The target was a phosphoribosyltransferase domain-containing protein from the PVC group, or possibly one domain of it: MKIRLKDIWETAVNLLYPPHCLGCESSLHRQVDQYLCGGCRKGITYVQSPRCPRCGAGLGPYSHSPEKGCVYCKTVRLRFDGAFSAVYFQGAVKELIHHFKYRKKEYLAGPLTTLVYKALDIGVPFPENPHWIIPVPLHWRRKVQRGFNQAELLARYIGKYLGVEVLPSNLSRVRDTHSQTSLGTSQREENVRGAFEVRTPARINGKNVLLVDDVLTTGLTASECARVLKGAGARMVYVLTVARSVGPDQEP

The starting binder was a nanobody, numbered here sequentially along its chain: QVQLQESGGGLVQAGGSLRLSCAASGTISSNDPMGWYRQAPGKEREFVATIYGGGFTDYADSVKGRFTISRDNAKNTVYLQMNSLKPEDTAVYYCAVLVNPNGRIGERKRYWGQGTQVTVSS

The two are predicted to dock like this:
Amino acid sequence: MKIRLKDIWETAVNLLYPPHCLGCESSLHRQVDQYLCGGCRKGITYVQSPRCPRCGAGLGPYSHSPEKGCVYCKTVRLRFDGAFSAVYFQGAVKELIHHFKYRKKEYLAGPLTTLVYKALDIGVPFPENPHWIIPVPLHWRRKVQRGFNQAELLARYIGKYLGVEVLPSNLSRVRDTHSQTSLGTSQREENVRGAFEVRTPARINGKNVLLVDDVLTTGLTASECARVLKGAGARMVYVLTVARSVGPDQEP
Amino acid sequence: QVQLQESGGGLVQAGGSLRLSCAASGTISSNDPMGWYRQAPGKEREFVATIYGGGFTDYADSVKGRFTISRDNAKNTVYLQMNSLKPEDTAVYYCAVLVNPNGRIGERKRYWGQGTQVTVSS
Repeated sequence: MKIRLKDIWETAVNLLYPPHCLGCESSLHRQVDQYLCGGCRKGITYVQSPRCPRCGAGLGPYSHSPEKGCVYCKTVRLRFDGAFSAVYFQGAVKELIHHFKYRKKEYLAGPLTTLVYKALDIGVPFPENPHWIIPVPLHWRRKVQRGFNQAELLARYIGKYLGVEVLPSNLSRVRDTHSQTSLGTSQREENVRGAFEVRTPARINGKNVLLVDDVLTTGLTASECARVLKGAGARMVYVLTVARSVGPDQEP
Repeated sequence: QVQLQESGGGLVQAGGSLRLSCAASGTISSNDPMGWYRQAPGKEREFVATIYGGGFTDYADSVKGRFTISRDNAKNTVYLQMNSLKPEDTAVYYCAVLVNPNGRIGERKRYWGQGTQVTVSS
């Protein structure tokens, strides 16, 4: 009886790796590509320094942040003390986050947080270490529908990496709000107002908080979370996301 | 303190294979990235491969499809399987780990091994 080692090897490899790139659906090189082909991986654009001190937007060599905010954040009132986003929300990153968020591919938390780790290797603009990592909460109805809170899973990975404890249940979302992509700017501000509560203020009183989410867009959700956390006594609230929106007038 | 010990280098003919090992000692977490870099004579040190917490891997384009990085967390050891070796792969190979020794986000430190020579003859 002959044993064909090639057939055993090919079967095992095909079972371990997805057949297609999650970014562009091209076939993957099974030995080295895990979720994205090389082209999609090269297309990931990291947010570069200098960054806006308020919202974390990349300030290109031809842009300067005015003292009252950058072009991205000067028209909104952001209640957090700073933000850091690893990459831009476009191309393969947008597809990965879509699969993670809506296709229940929880195993993508590792790849997504690796983008954060690579960005943090250059340096983090936050002046003080956080005492807590707090995920942006998902309404309980949405959590049942998705099966998990994506921000909480990201926060647990980042917490292990940074050596900072996660406080996953203290901030809650008490109102199920409309999708922000379906609303105008002024309606987005009203949509998130009053949507969050702190359950145990004593645990955050006088503490620095790192608020974690998957994507920073207008910053209004994170701003409302920060308002509530500071109302409960948080000292500093910094925001950390995997991605941020590009916006029509920003280049990668 | 962190110490890294590379092994498995040597002389091999083009088309051959080698397996490098790097054992780490000291205060290291299974989430601390470990990887391989190389430096050919007269050139700058270049990235080869990294493995992150959660098992995500990244490779330089020049080695994709030929090199495979893996990690044994129980032994704090990272491996580099190098197949289809070319003379251009001739270099000193360095193991590296990035750790956060003080718990401060902005104070991570990269540690390097002593290096192991890989020579690929034509």

The site combined helical residues of the target, including Thr114, Tyr117, Lys118, Asp121, Tyr161 and Leu162, with a loop running from Val124 to Pro130. Initially, the binder's CDR1 and CDR2 lay against the helices, while CDR3 reached both helices and loop. All structures and outcomes described here were computed, and none was measured.

## Round 1: positions 52 and 53

Y52S/G53E, in CDR2, gave a poorer predicted binder than the starting design. The binder's Tyr52 had rested against the target's Thr114 and Tyr117, while Gly53 had no lasting contact. The variant could not be placed reliably. Loss of the aromatic ring was a plausible cause, although the added glutamate could also have contributed.

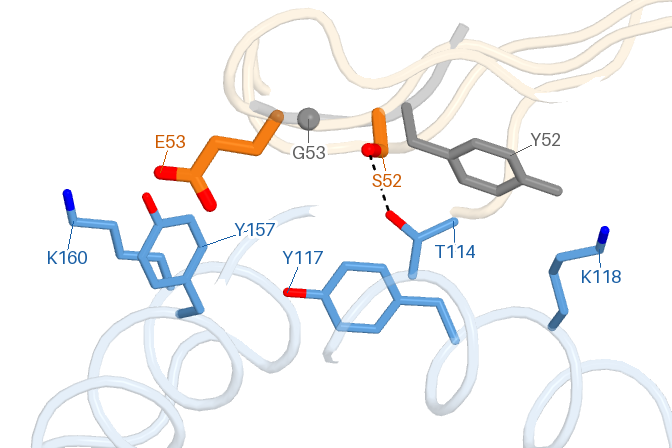
Y52S/G53E near the target's Thr114, Tyr117 and Lys118, with old side chains in gray, new ones in orange and target residues in blue. Dashes in these pictures mark polar contacts in a single prediction; the text goes by what most predictions agree on, which may be fewer bonds.

## Round 2: positions 52 and 100

Y52D/N100M was predicted to impair binding, and the starting design was kept. Aspartate put a small, charged group in place of the ring beside the target's Thr114 and Tyr117, while methionine replaced a CDR3 asparagine that had only grazed the target's Leu162. With no dependable model of the complex, the two effects could not be separated.

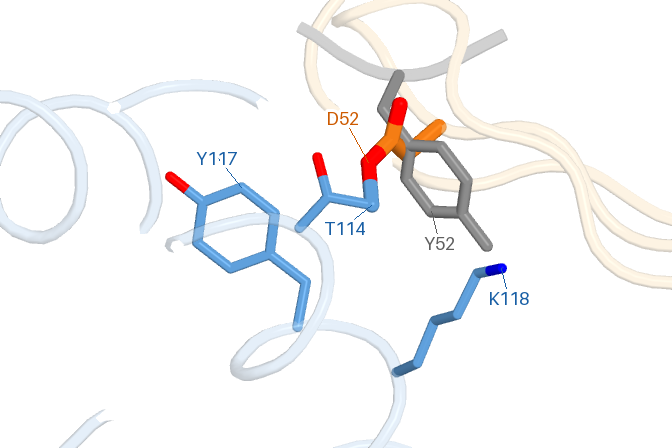
Y52D beside the target's Thr114, Tyr117 and Lys118.

## Round 3: positions 56 and 57

F56Y/T57S left predicted binding essentially unchanged and was not retained. In CDR2, Tyr56 kept the phenylalanine's contacts with the target's Pro111 and Thr114 and also reached Gly110. Ser57 gave up the threonine's faint contact with the target's Gln34 and Arg41. A few contacts appeared elsewhere, without net benefit.

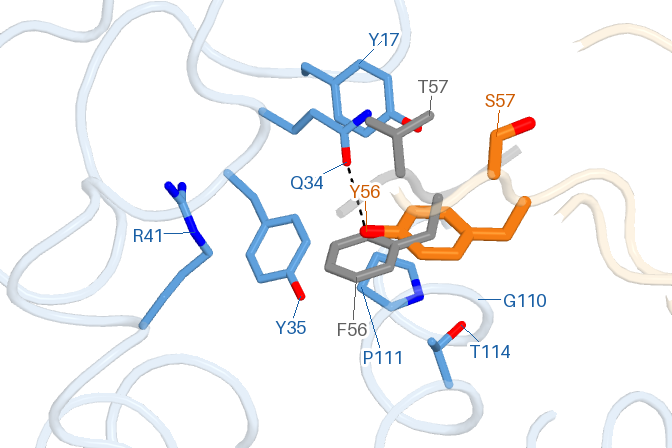
F56Y/T57S with the target's Gln34, Arg41, Gly110, Pro111 and Thr114.

## Round 4: positions 57 and 106

T57V/G106I produced a much better predicted binder, which became the working design. In CDR3, Gly106 had made no persistent contact, whereas isoleucine lay against the target's Glu128 and Asn129 and formed a backbone hydrogen bond to Asn129. Its branched side chain may have both added buried surface and stiffened CDR3.

Val57 stayed clear of the target, and the binder's Asn31 came to rest on the target's Lys160. The contacts pointed to Ile106, but neither edit was tested alone.

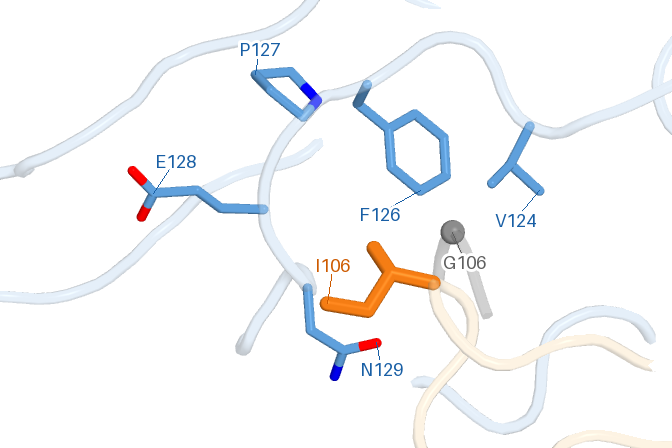
G106I beside the target's Phe126, Pro127, Glu128 and Asn129, with the old binder superposed on the new pose.

## Round 5: positions 104 and 106

R104Y/I106H was predicted to impair binding severely and was discarded. Tyr104 touched the target's Asn129, as arginine had. His106 kept the backbone hydrogen bond to Asn129 and added another, but lost the isoleucine's close fit against Glu128 and Asn129. Polar bonding may have been a poor substitute for that fit, though removing the charge at 104 could also have mattered.

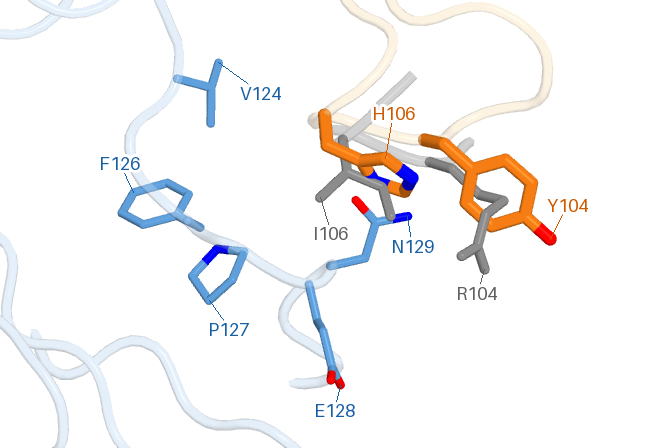
R104Y/I106H along the target's loop from Val124 to Asn129.

## Round 6: positions 31 and 56

With N31D/F56L, the nanobody became a better predicted binder, and both edits were carried forward. In CDR1, Asp31 preserved the asparagine's contact with the target's Lys160 and added a salt bridge, as its negative charge allowed. The smaller Leu56 still met the target's Gly110 but released Pro111.

CDR3 also rearranged. Arg108 exchanged its salt bridge with the target's Asp121 for a hydrogen bond to the backbone of Tyr161, Arg110 paired with Asp121, and Leu98 shifted from Asp121 to Tyr161. The bridge to Lys160 offered a likely explanation, but the gain belonged to the two edits together.

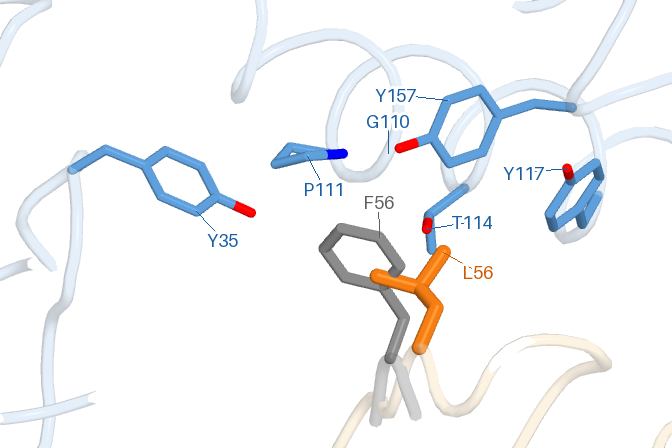
F56L near the target's Gly110, Pro111 and Thr114.

## Round 7: position 105

I105V was predicted to improve binding and entered the working design. This CDR3 residue sat among the target's hydrophobic Val124, Phe126, Pro130, Leu162 and Val164. Valine lost only the contact with Val124 and maintained the backbone hydrogen bond to Asn129. Since no contact was gained, the benefit was not directly explained; the shorter side chain may simply have fitted with less strain.

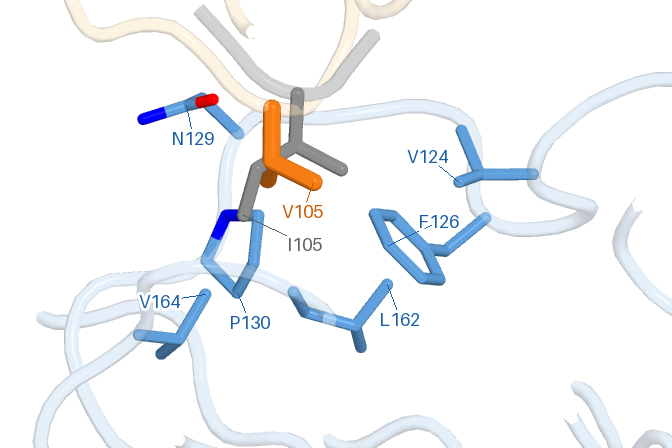
I105V among the target's Val124, Phe126, Pro130, Leu162 and Val164.

## Round 8: positions 52 and 55

Y52H/G55S gave a far poorer predicted binder and was rejected. Tyr52 by then lay against the target's Tyr117 and Tyr161, and histidine reached both. Position 55 stayed off the target before and after, while the framework's Asp61 lost its salt bridge to the target's Arg41. The smaller, more polar ring may have covered the tyrosines less well, or serine may have disturbed a turn that needed glycine.

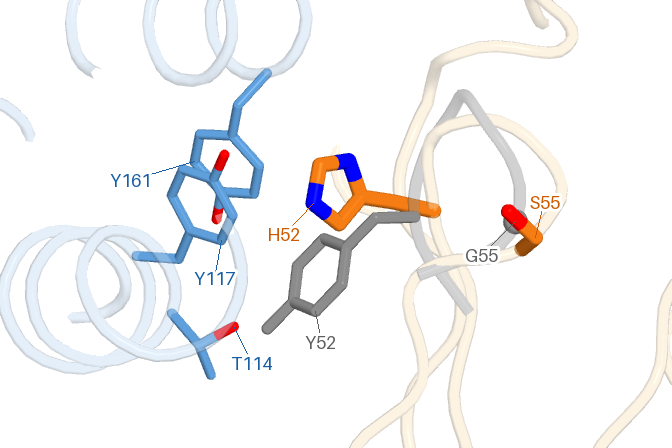
Y52H/G55S near the target's Thr114, Tyr117 and Tyr161.

## Round 9: positions 33 and 108

P33K/R108G was expected to impair binding greatly, so the working design stood. The binder's Pro33 and Arg108 had both leaned on the target's Tyr161, with the arginine also hydrogen-bonding to its backbone. No credible pose emerged. Replacing a compact ring with a flexible cation and removing the arginine side chain probably undermined the hold on Tyr161.

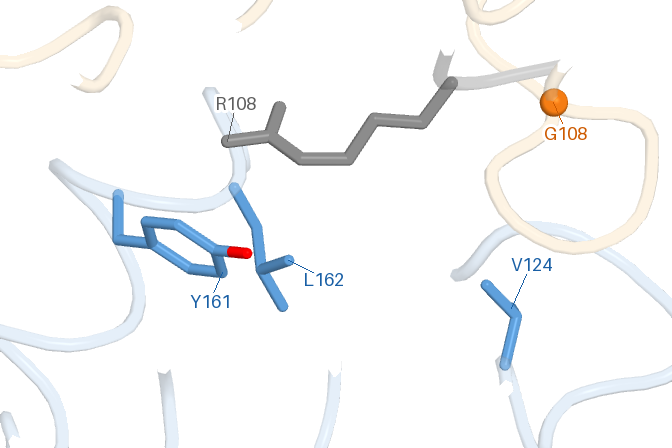
R108G beside the target's Val124, Tyr161 and Leu162.

## Round 10: positions 52 and 108

Y52I/R108L yielded a much poorer predicted binder and was set aside. Both original residues had contacted the target's Tyr161, and Tyr52 had also met Tyr117. The variant's placement was uncertain, but its aliphatic side chains could have supplied neither an aromatic face nor the arginine's hydrogen bond.

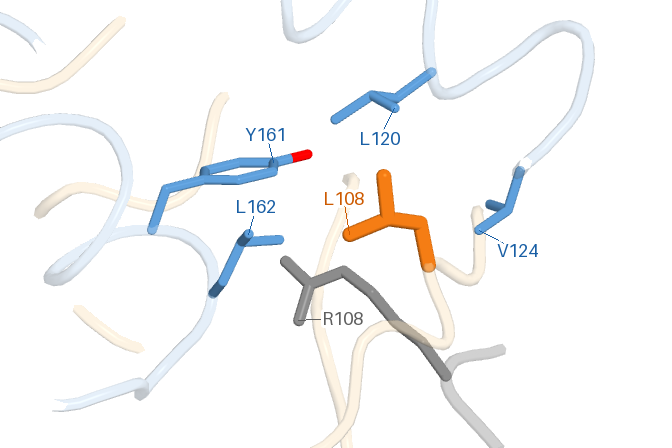
R108L near the target's Leu120, Val124, Tyr161 and Leu162.

## Round 11: positions 59 and 104

Y59F/R104K made no appreciable difference to predicted binding and was not adopted. Neither aromatic residue at 59, in CDR2, engaged the target consistently, and Lys104 lay against the target's Asn129 just as arginine had. Both edits were conservative, which probably explained the tolerance.

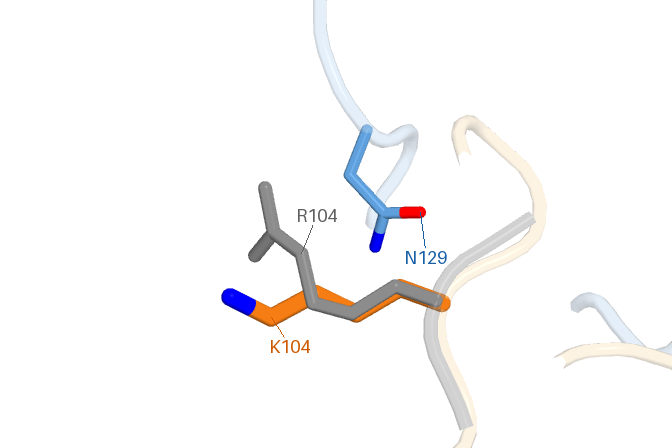
R104K next to the target's Asn129.

## Round 12: position 52

Y52L alone was predicted to impair binding sharply, and tyrosine was retained. Leucine still touched the target's Tyr117 and Tyr161, so the identity of the partners did not account for the loss. A broad, flat tyrosine ring presumably suited these aromatic neighbours better than a branched chain. This round isolated the importance of Tyr52, in keeping with the earlier paired edits there.

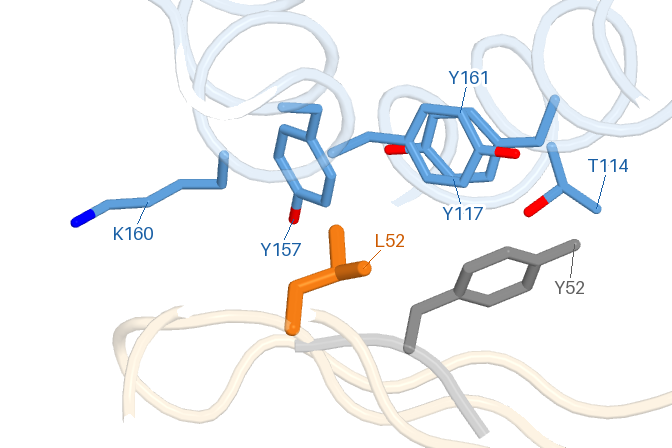
Y52L with the target's Thr114, Tyr117 and Tyr161.

## Round 13: positions 58 and 108

A far poorer predicted binder resulted from D58G/R108V, which was dropped. Glycine removed the CDR2 carboxylate that had paired with the target's Lys118, and valine could not reproduce the arginine's reach or its hydrogen bond to the backbone of the target's Tyr161. The complex could not be modelled convincingly, and either loss might have been responsible.

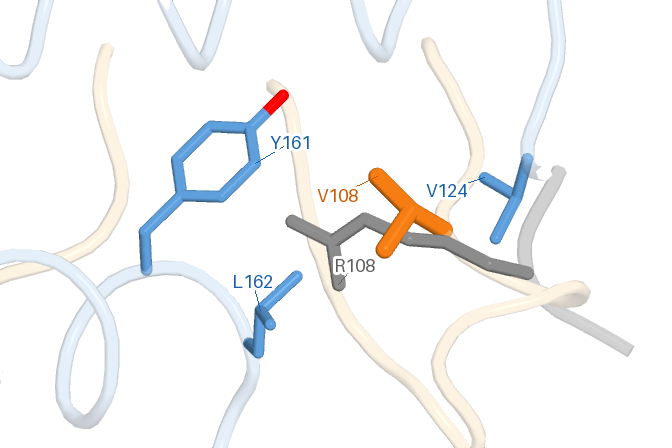
R108V beside the target's Val124, Tyr161 and Leu162.

## Round 14: positions 52 and 105

Y52Q/V105R was predicted to impair binding heavily and was not kept. Glutamine removed the ring that had met the target's Tyr117 and Tyr161. Arginine introduced a long, charged side chain where valine had nestled among the target's Phe126, Pro130, Leu162 and Val164. Burying that charge would probably have been costly, but the pose was unreliable and the change at 52 might have sufficed.

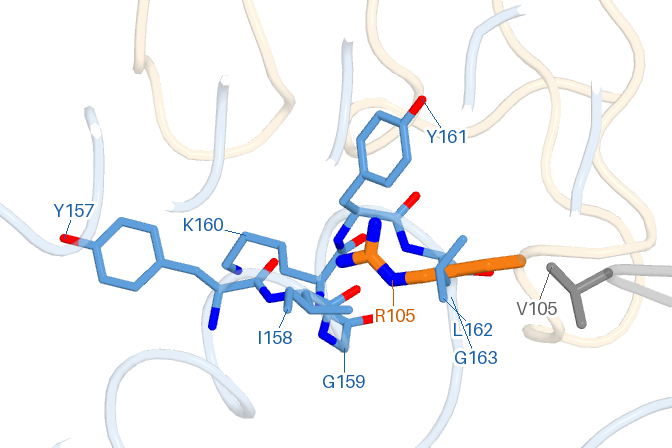
V105R near the target's Tyr161, Leu162 and Gly163, with the variant superposed on the earlier design's pose.

## Round 15: position 106

I106Y gave a poorer predicted binder, leaving the working design unchanged. Isoleucine had by then spanned the target's Phe126, Pro127, Glu128 and Asn129. Tyrosine touched only Asn129 and lost the backbone hydrogen bond. The binder's neighbouring Val105 also moved toward the target's Val124 and Asn129 and away from Leu162 and Val164, suggesting that the bulky ring had displaced this part of CDR3.

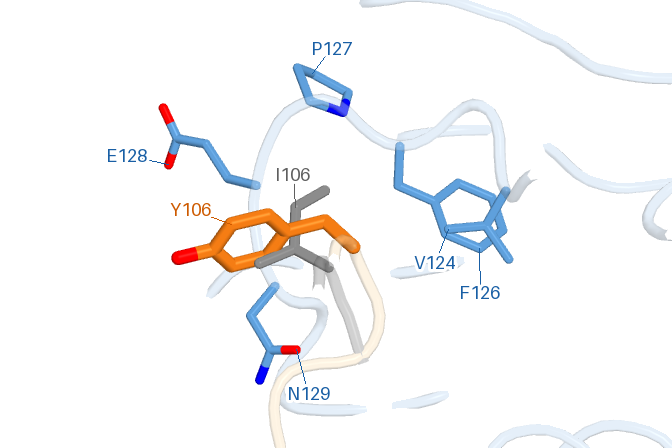
I106Y against the target's Val124, Phe126, Pro127, Glu128 and Asn129.

## The resulting design and the target's preferences

The best design overall came from round 7 and carried N31D/F56L/T57V/I105V/G106I. It was a far better predicted binder than the starting nanobody, with a confidently modelled interface: QVQLQESGGGLVQAGGSLRLSCAASGTISSDDPMGWYRQAPGKEREFVATIYGGGLVDYADSVKGRFTISRDNAKNTVYLQMNSLKPEDTAVYYCAVLVNPNGRVIERKRYWGQGTQVTVSS

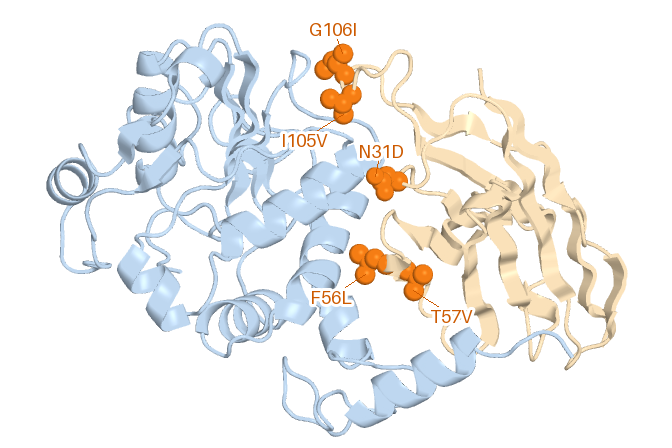
The final complex, with the target in pale blue, the binder in pale orange and side chains differing from the start as orange spheres.

The predictions favored branched aliphatic residues at the CDR3 tip: valine at 105 in the target's hydrophobic pocket and isoleucine at 106 along its Phe126 to Asn129 loop, both with backbone hydrogen bonds to Asn129. On the helices, they favored tyrosine at binder position 52, against the target's Tyr117 and Tyr161. Pro33 and Arg108 completed the hold on Tyr161, although they were only ever changed alongside other residues.

Complementary charges surrounded these contacts, with the binder's Asp31, Asp58, Asp61 and Arg110 meeting the target's Lys160, Lys118, Arg41 and Asp121, respectively. Binder positions 56, 57, 59 and 104 tolerated modest changes. The predictions argued against replacing Tyr52 or placing a ring at 106 and, less conclusively, against shortening Arg108 or putting a charge at 105.